Refining a nanobody against a phage DUF4157 protein

The target is a DUF4157 domain-containing protein from an unclassified tailed phage of the Caudoviricetes, and the sequence used may be just one domain of it.

Target sequence: MVIWESFARLLAKKVLGLLAREYMEYEGEKVEILFVRRLIPGWAWAQTWGRVILVRADHGDENSLNFLLRHEVVHVRQWKKYGFFFPFAYLFSSVKAFLSGKHPYYDNEFEAEAYKRG

The binder is a nanobody of 122 residues, numbered sequentially along the chain rather than by an antibody scheme.

Starting sequence: QVQLVESGGGLVQPGGSLRLSCAASGFTEPISYMGWYRQAPGKQRELVARFSVVRSPEYADSVKGRFTISGDNAKNTVYLQMNSLKPEDTAVYYCNAITYTEDRPGEEDHYWGQGTQVTVSS

The predicted pose of the binder on its target:
């Protein structure tokens, strides 16, 4: 997962328009937050890469940030469980949902968990 | 070289207004916070206002409703509009910038300007 964290930092710096970096402990998890101008895909507000959380700078106020972080910290715990292989597990879950005639994002087991527990 | 350059201080009568500016240059890491601290003679330096492009501004209780911090992200510049000034606002006002590096996670790197004097007297 360190390799994915390094990739996320590089992507934030070179492509996503990195504006600010912060470190915090959120619900028992030590996380690095990178505030960026844009995300890929463009409709996303936040995205988790290991313990690195990318957050769009236009997320709104502190309440909006808390709402996003409650969701993303579930992904941090999922990353800790699967490690380097989490992107592959995530992709497999999306493919499985799609082939079952379901939504590849909302019916992805990791996203469903993040919405339920976040 | 990292620099924080303050301007806009001076002498003003009670009830008056001043606008402080601070321009940042030479930073290689993104500036996560910029703000203003003040230090009156014989007192400790205290936070006045803190600005971030990604979080709501913070204010000391003693200045809420009178002071407004704002920023120009494109110029790495912050402004402090000080209204309804009181003699107790007399202090040296210091610009502050905070950055973080991945080398030392969770550790704040603080940078300070030279300070600008604000004097509020009859």

The site centers on a target strand running from Leu19 to Met24, with Phe35 on another strand and loops and helices around them. The nanobody meets it with all three binding loops, CDR1, CDR2 and CDR3. All structures and outcomes here are computed, and none comes from an assay. Each variant is compared with the parent sequence, meaning the best design so far.

The first variant changes serine 32 to tyrosine in CDR1 and tyrosine 100 to phenylalanine in CDR3. Ser32 hydrogen bonds to the backbone of target Arg21, while Tyr100 makes a backbone hydrogen bond to Arg21 and lies against target Arg21, Glu22 and Tyr23. In our computational screen, the pair is predicted to weaken binding greatly. No reliable pose emerges. A bulky ring at 32 may crowd the strand, though the hydroxyl lost at 100 could also matter.

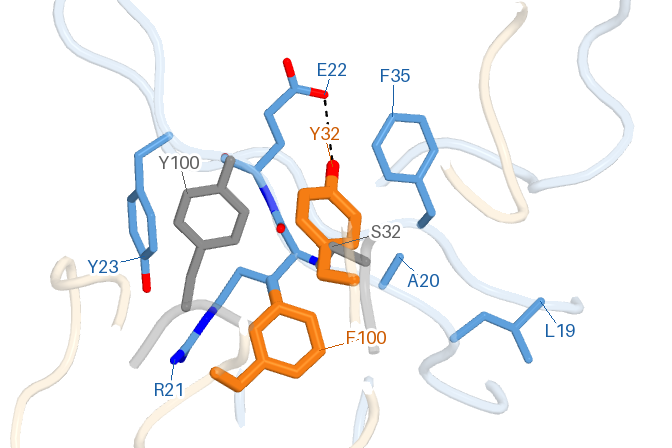
Serine 32 to tyrosine and tyrosine 100 to phenylalanine near target Arg21, Glu22 and Tyr23, with old side chains gray, new ones orange and target residues blue. Each close-up shows one of several predicted models, with close polar atoms joined by dashes; the text counts only contacts that most of the models share.

The next variant changes glutamate 29 to tyrosine and proline 105 to valine. Glu29 forms a salt bridge with target Arg21, and Pro105 rests on target Tyr23. When both enter the parent sequence, predicted binding declines sharply. The binder cannot be placed with confidence. Losing a charge pair or loosening CDR3 could each be responsible.

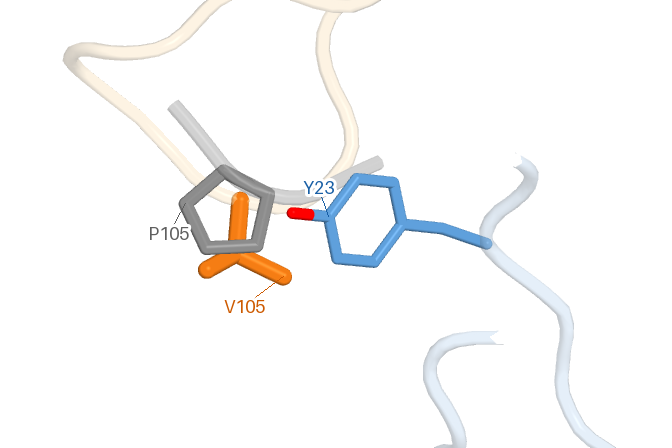
Proline 105 to valine beside target Tyr23, with the variant laid onto the parent's pose.

Pro30, in CDR1, sits against target Leu18, Leu19 and Ala20. Changing proline 30 to isoleucine probably leaves the binder holding the target about as tightly, according to the prediction. Isoleucine covers the same residues, suggesting that this nonpolar patch does not need the proline ring. The parent sequence stays.

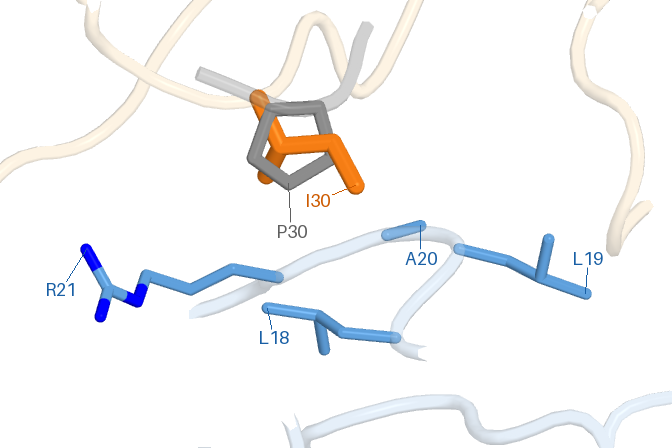
Proline 30 to isoleucine beside target Leu18, Leu19 and Ala20.

Another variant changes proline 30 to arginine, at that same patch, and arginine 55 to leucine in CDR2. Arg55 lies against target Glu22 and forms salt bridges with it and target Glu62. If these replacements are introduced, binding is expected to weaken greatly. There is no dependable pose. One puts a charge on a nonpolar surface and the other takes a charge from an acidic one, so either could hurt.

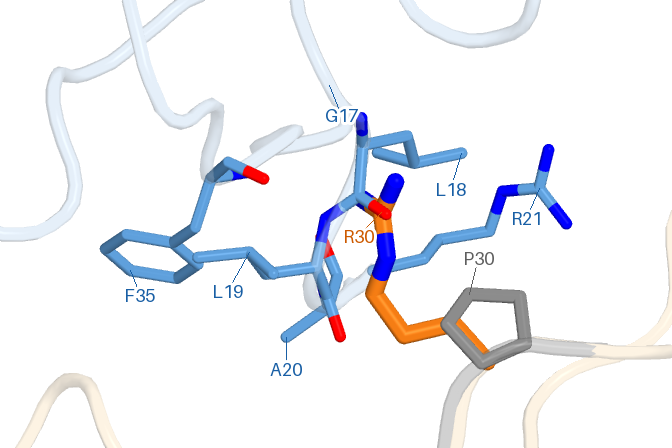
Proline 30 to arginine near target Leu18, Leu19 and Ala20, with the variant laid onto the parent's pose.

Next come proline 30 to valine, serine 56 to proline and glutamate 58 to lysine. Pro30 touches the nonpolar patch, while Ser56 and Glu58, in CDR2, have no lasting target contact. The screen predicts stronger binding, and this variant becomes the parent sequence. Val30 keeps the patch covered, and Pro56 and Lys58 make no consistent contact. The contacts do not explain the gain, and no single replacement can be credited.

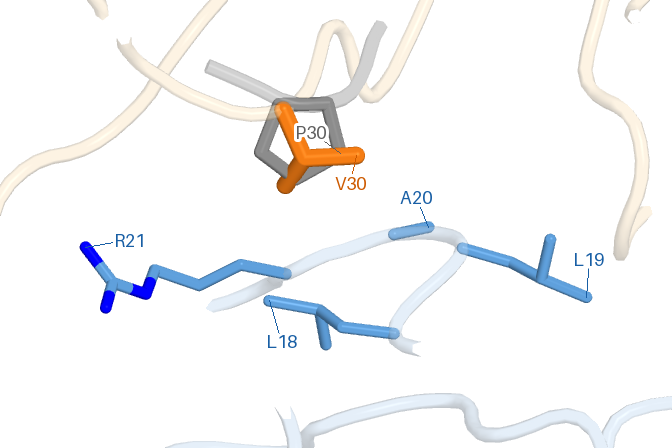
Proline 30 to valine beside target Leu18, Leu19 and Ala20.

Tyr33, in CDR1, hydrogen bonds to target Glu22 and leans against it. When tyrosine 33 to glycine is introduced, modelled binding falls steeply. Gly33 has no stable contact with the target. Removing the side chain likely leaves a gap over Glu22 and may make the loop more flexible.

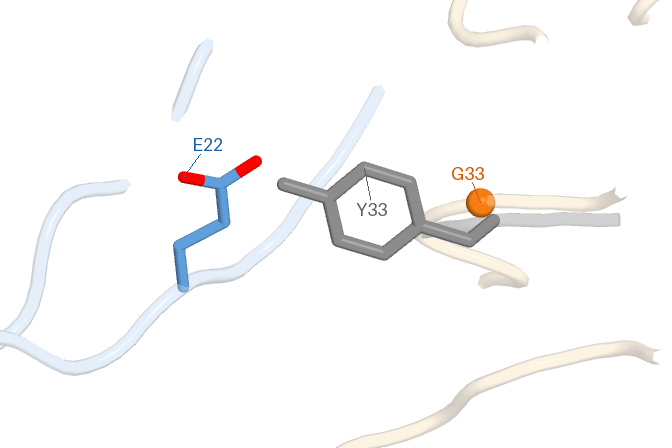
Tyrosine 33 to glycine beside target Glu22.

The binder's Pro57, in CDR2, makes no persistent target contact. Changing proline 57 to isoleucine probably tightens binding, by the prediction, and the replacement is carried forward. Ile57 also stays clear of the target, but its neighbors shift. Arg55 now reaches target Phe35 and Leu65, and Pro56 meets target Glu62, while Val54 leaves target Ala20. Releasing the proline's backbone constraint may let the loop settle more snugly.

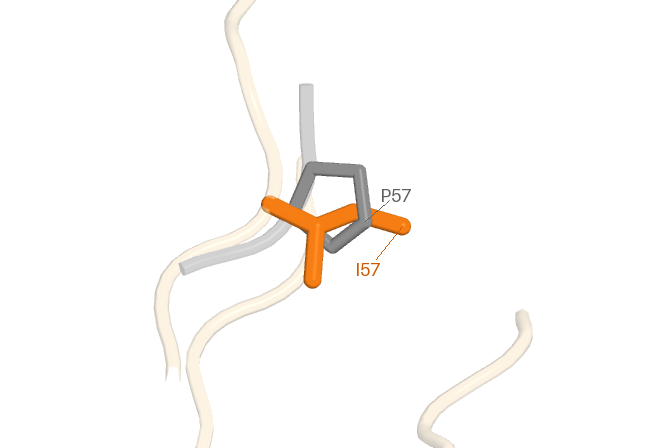
Proline 57 to isoleucine, with no target residue close enough to be drawn.

Val53, in CDR2, only grazes target Leu19. If valine 53 to tryptophan is introduced, binding is expected to stay about the same. The large ring finds no steady partner on the target, and Tyr100 loses its contact with target Glu22. The added bulk apparently buys nothing, and the parent sequence is kept.

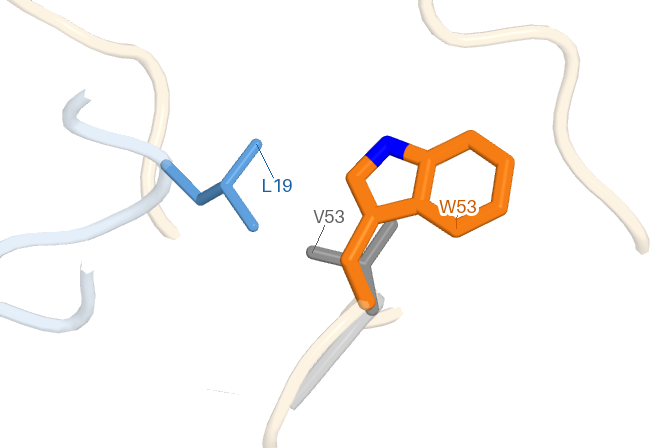
Valine 53 to tryptophan near target Leu19.

Pro56 now rests against target Glu62. In our screen, proline 56 to asparagine is predicted to weaken binding. Asn56 still touches Glu62, so the contacts alone do not account for the loss. Proline may help by holding CDR2 in a shape that presents Arg55 well.

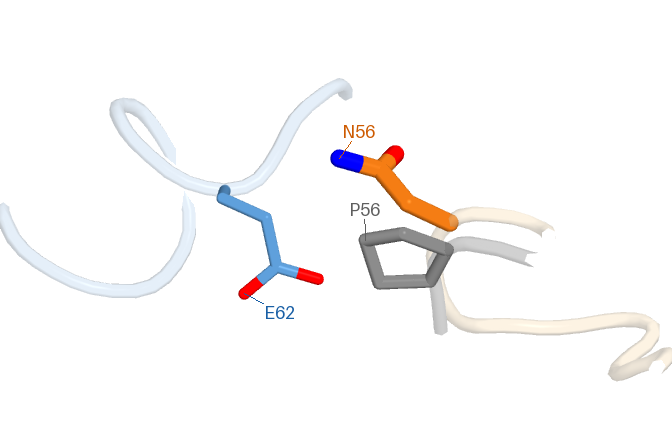
Proline 56 to asparagine beside target Glu62.

The following variant changes serine 32 to threonine and histidine 110 to glutamine. Ser32 bonds to the backbone of target Arg21, and His110, in CDR3, has no regular target contact. With both introduced, predicted binding holds steady, so neither is kept. Thr32 preserves the hydrogen bond, presumably through its own hydroxyl, and touches target Ala20, while Gln110 stays uninvolved. Elsewhere, Thr101 gains a backbone hydrogen bond to target Tyr23 and Glu102 a salt bridge to target Arg9, but Arg55 no longer packs against target Glu22.

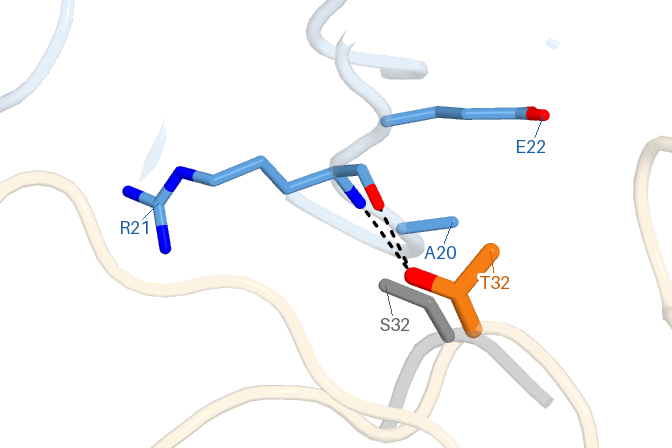
Serine 32 to threonine beside target Ala20, Arg21 and Glu22.

Val54, in CDR2, nestles against target Phe35 and Ala57. The prediction is that valine 54 to alanine probably loosens the binder's hold. Ala54 touches both residues and adds a backbone hydrogen bond to target His59, and Glu102 bridges to target Arg9. Even so, a lone methyl group likely fills this hydrophobic spot less well than a branched side chain.

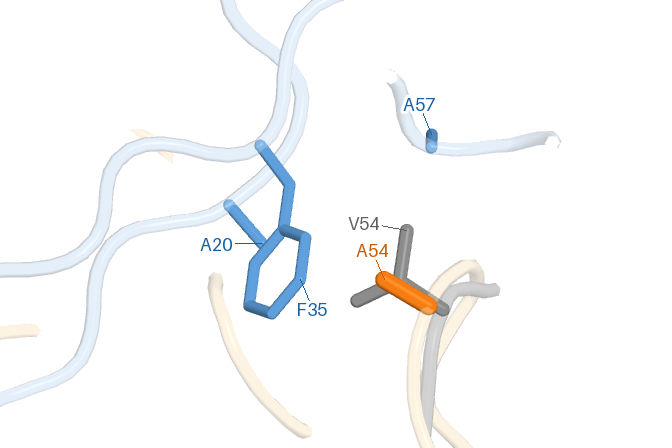
Valine 54 to alanine near target Ala20, Phe35 and Ala57.

Next are valine 30 to alanine and glycine 106 to leucine. Val30 covers target Leu18, Leu19 and Ala20, and Gly106, in CDR3, just brushes target Tyr23. If both are introduced, binding is expected to drop severely. No trustworthy pose is found. Alanine may be too small for the patch, or CDR3 may need a backbone turn that glycine adopts easily.

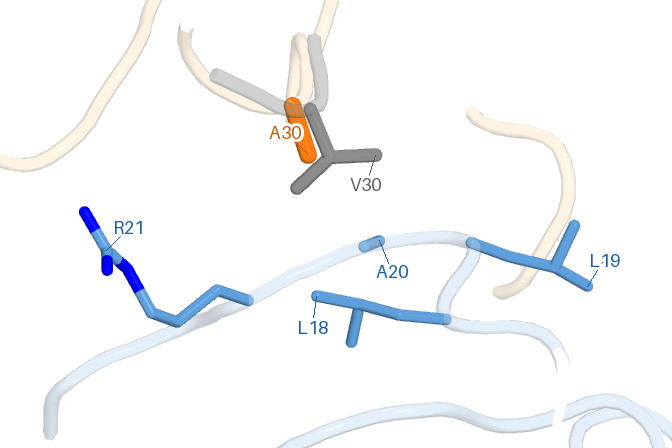
Valine 30 to alanine beside target Leu18, Leu19 and Ala20.

Another variant changes serine 32 to glutamine and tyrosine 100 to asparagine. Both original residues hydrogen bond to target Arg21, and Tyr100 also lies along the strand. The screen predicts much weaker binding. Both new residues still bond to Arg21, Gln32 adds a bond to target Glu22, and Asn100 packs only against target Tyr23. Among other shifts, packing is lost between Tyr33 and target Glu22, Val54 and target Ala57, and Arg55 and target Phe35. Extra hydrogen bonds seemingly cannot make up for a poorer fit.

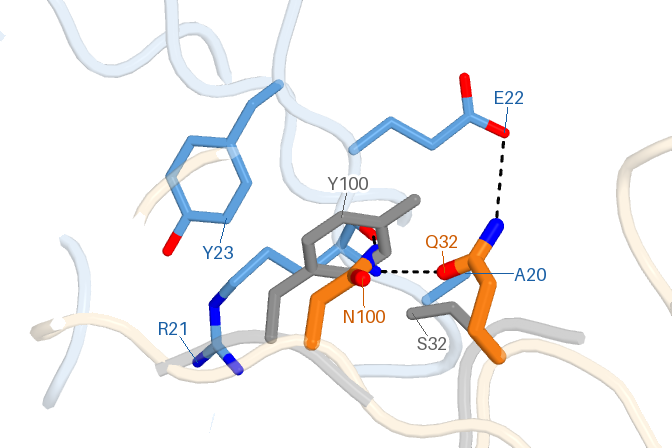
Serine 32 to glutamine and tyrosine 100 to asparagine beside target Ala20, Arg21, Glu22 and Tyr23.

The next variant combines valine 53 to threonine, glutamate 102 to leucine and proline 105 to isoleucine. Val53 skims target Leu19, Glu102 touches target Arg9 and pairs with target Arg21, and Pro105 sits on target Tyr23. When these enter the parent sequence, computed binding declines heavily. Thr53 has no lasting contact, Leu102 touches Arg21 without a salt bridge, Ile105 stays on Tyr23, and Val30 loses target Leu19. Removing an acid from basic surroundings is a plausible cause, though the other replacements may contribute.

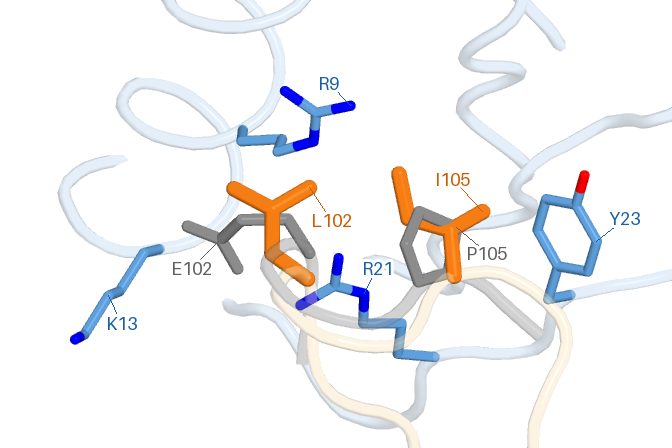
Glutamate 102 to leucine and proline 105 to isoleucine near target Arg9, Lys13, Arg21 and Tyr23.

Then come tyrosine 33 to phenylalanine and threonine 101 to proline. Tyr33 bonds to and leans on target Glu22, while Thr101 only lightly touches target Arg21 and Tyr23. In the prediction, the pair probably leaves the binder gripping more tightly, and both are carried forward. Phe33 keeps the packing without the hydrogen bond, Pro101 makes a backbone hydrogen bond to Tyr23, and Glu102 packs against Arg21. Proline may steady CDR3 along the strand, but the two effects cannot be separated.

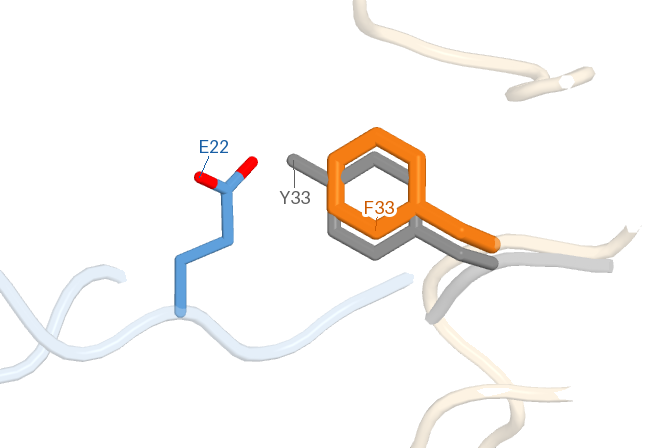
Tyrosine 33 to phenylalanine beside target Glu22.

Ser32 still hydrogen bonds to the backbone of target Arg21. If serine 32 to alanine is introduced, binding is expected to weaken greatly. Ala32 makes only faint contact with Arg21. Since the replacement removes just a hydroxyl, that hydrogen bond is likely an important anchor.

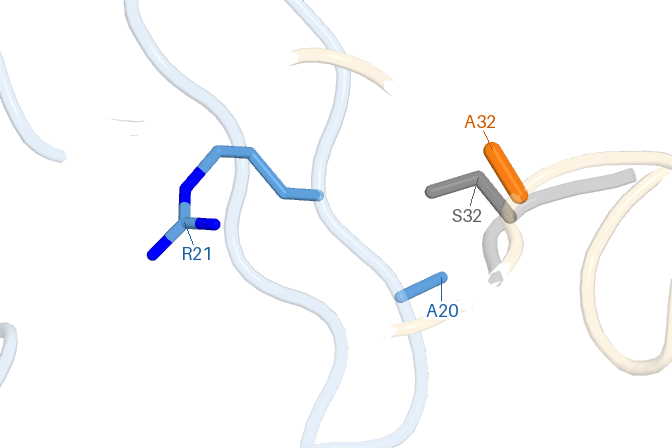
Serine 32 to alanine beside target Ala20 and Arg21.

The best design overall carries Val30, Phe33, Pro56, Ile57, Lys58 and Pro101. It is predicted to bind far better than the starting sequence, with a confidently modelled interface.

Final sequence: QVQLVESGGGLVQPGGSLRLSCAASGFTEVISFMGWYRQAPGKQRELVARFSVVRPIKYADSVKGRFTISGDNAKNTVYLQMNSLKPEDTAVYYCNAITYPEDRPGEEDHYWGQGTQVTVSS

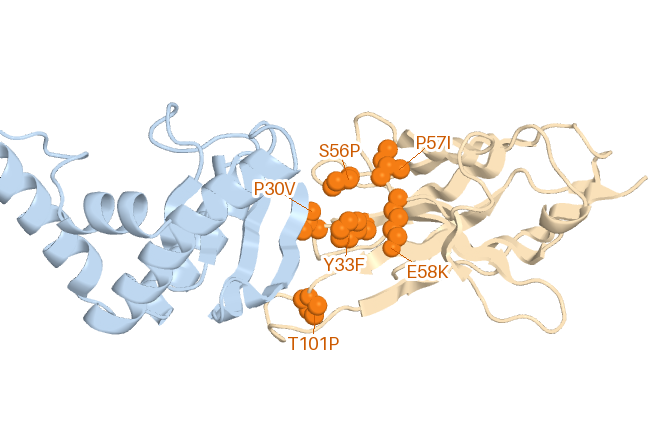
The final complex, with the target pale blue, the binder pale orange and the side chains that differ from the start as orange spheres.

The predictions favor a binder that grips the target strand around Arg21. That means a small hydroxyl side chain at 32, serine or probably threonine, and an aromatic ring at 33 over target Glu22, where the ring seems to matter more than its hydroxyl. Position 30 suits valine, isoleucine or proline against target Leu18 to Ala20, and position 54 prefers valine to alanine against target Phe35 and Ala57. Around Arg55, the favored loop has proline at 56 and isoleucine at 57.

In CDR3, the favored design lays Tyr100, Pro101 and Pro105 along the strand and target Tyr23. Its charges complement the target, with Glu29 facing Arg21, Glu102 facing Lys13 and Arg21, and Arg55 facing Glu22 and Glu62. The evidence for these CDR3 and charged residues comes only from combined replacements. With that caution, the predictions advise against removing the charges, shrinking the side chains that pack on the target, or giving position 32 a large side chain or one without a hydroxyl.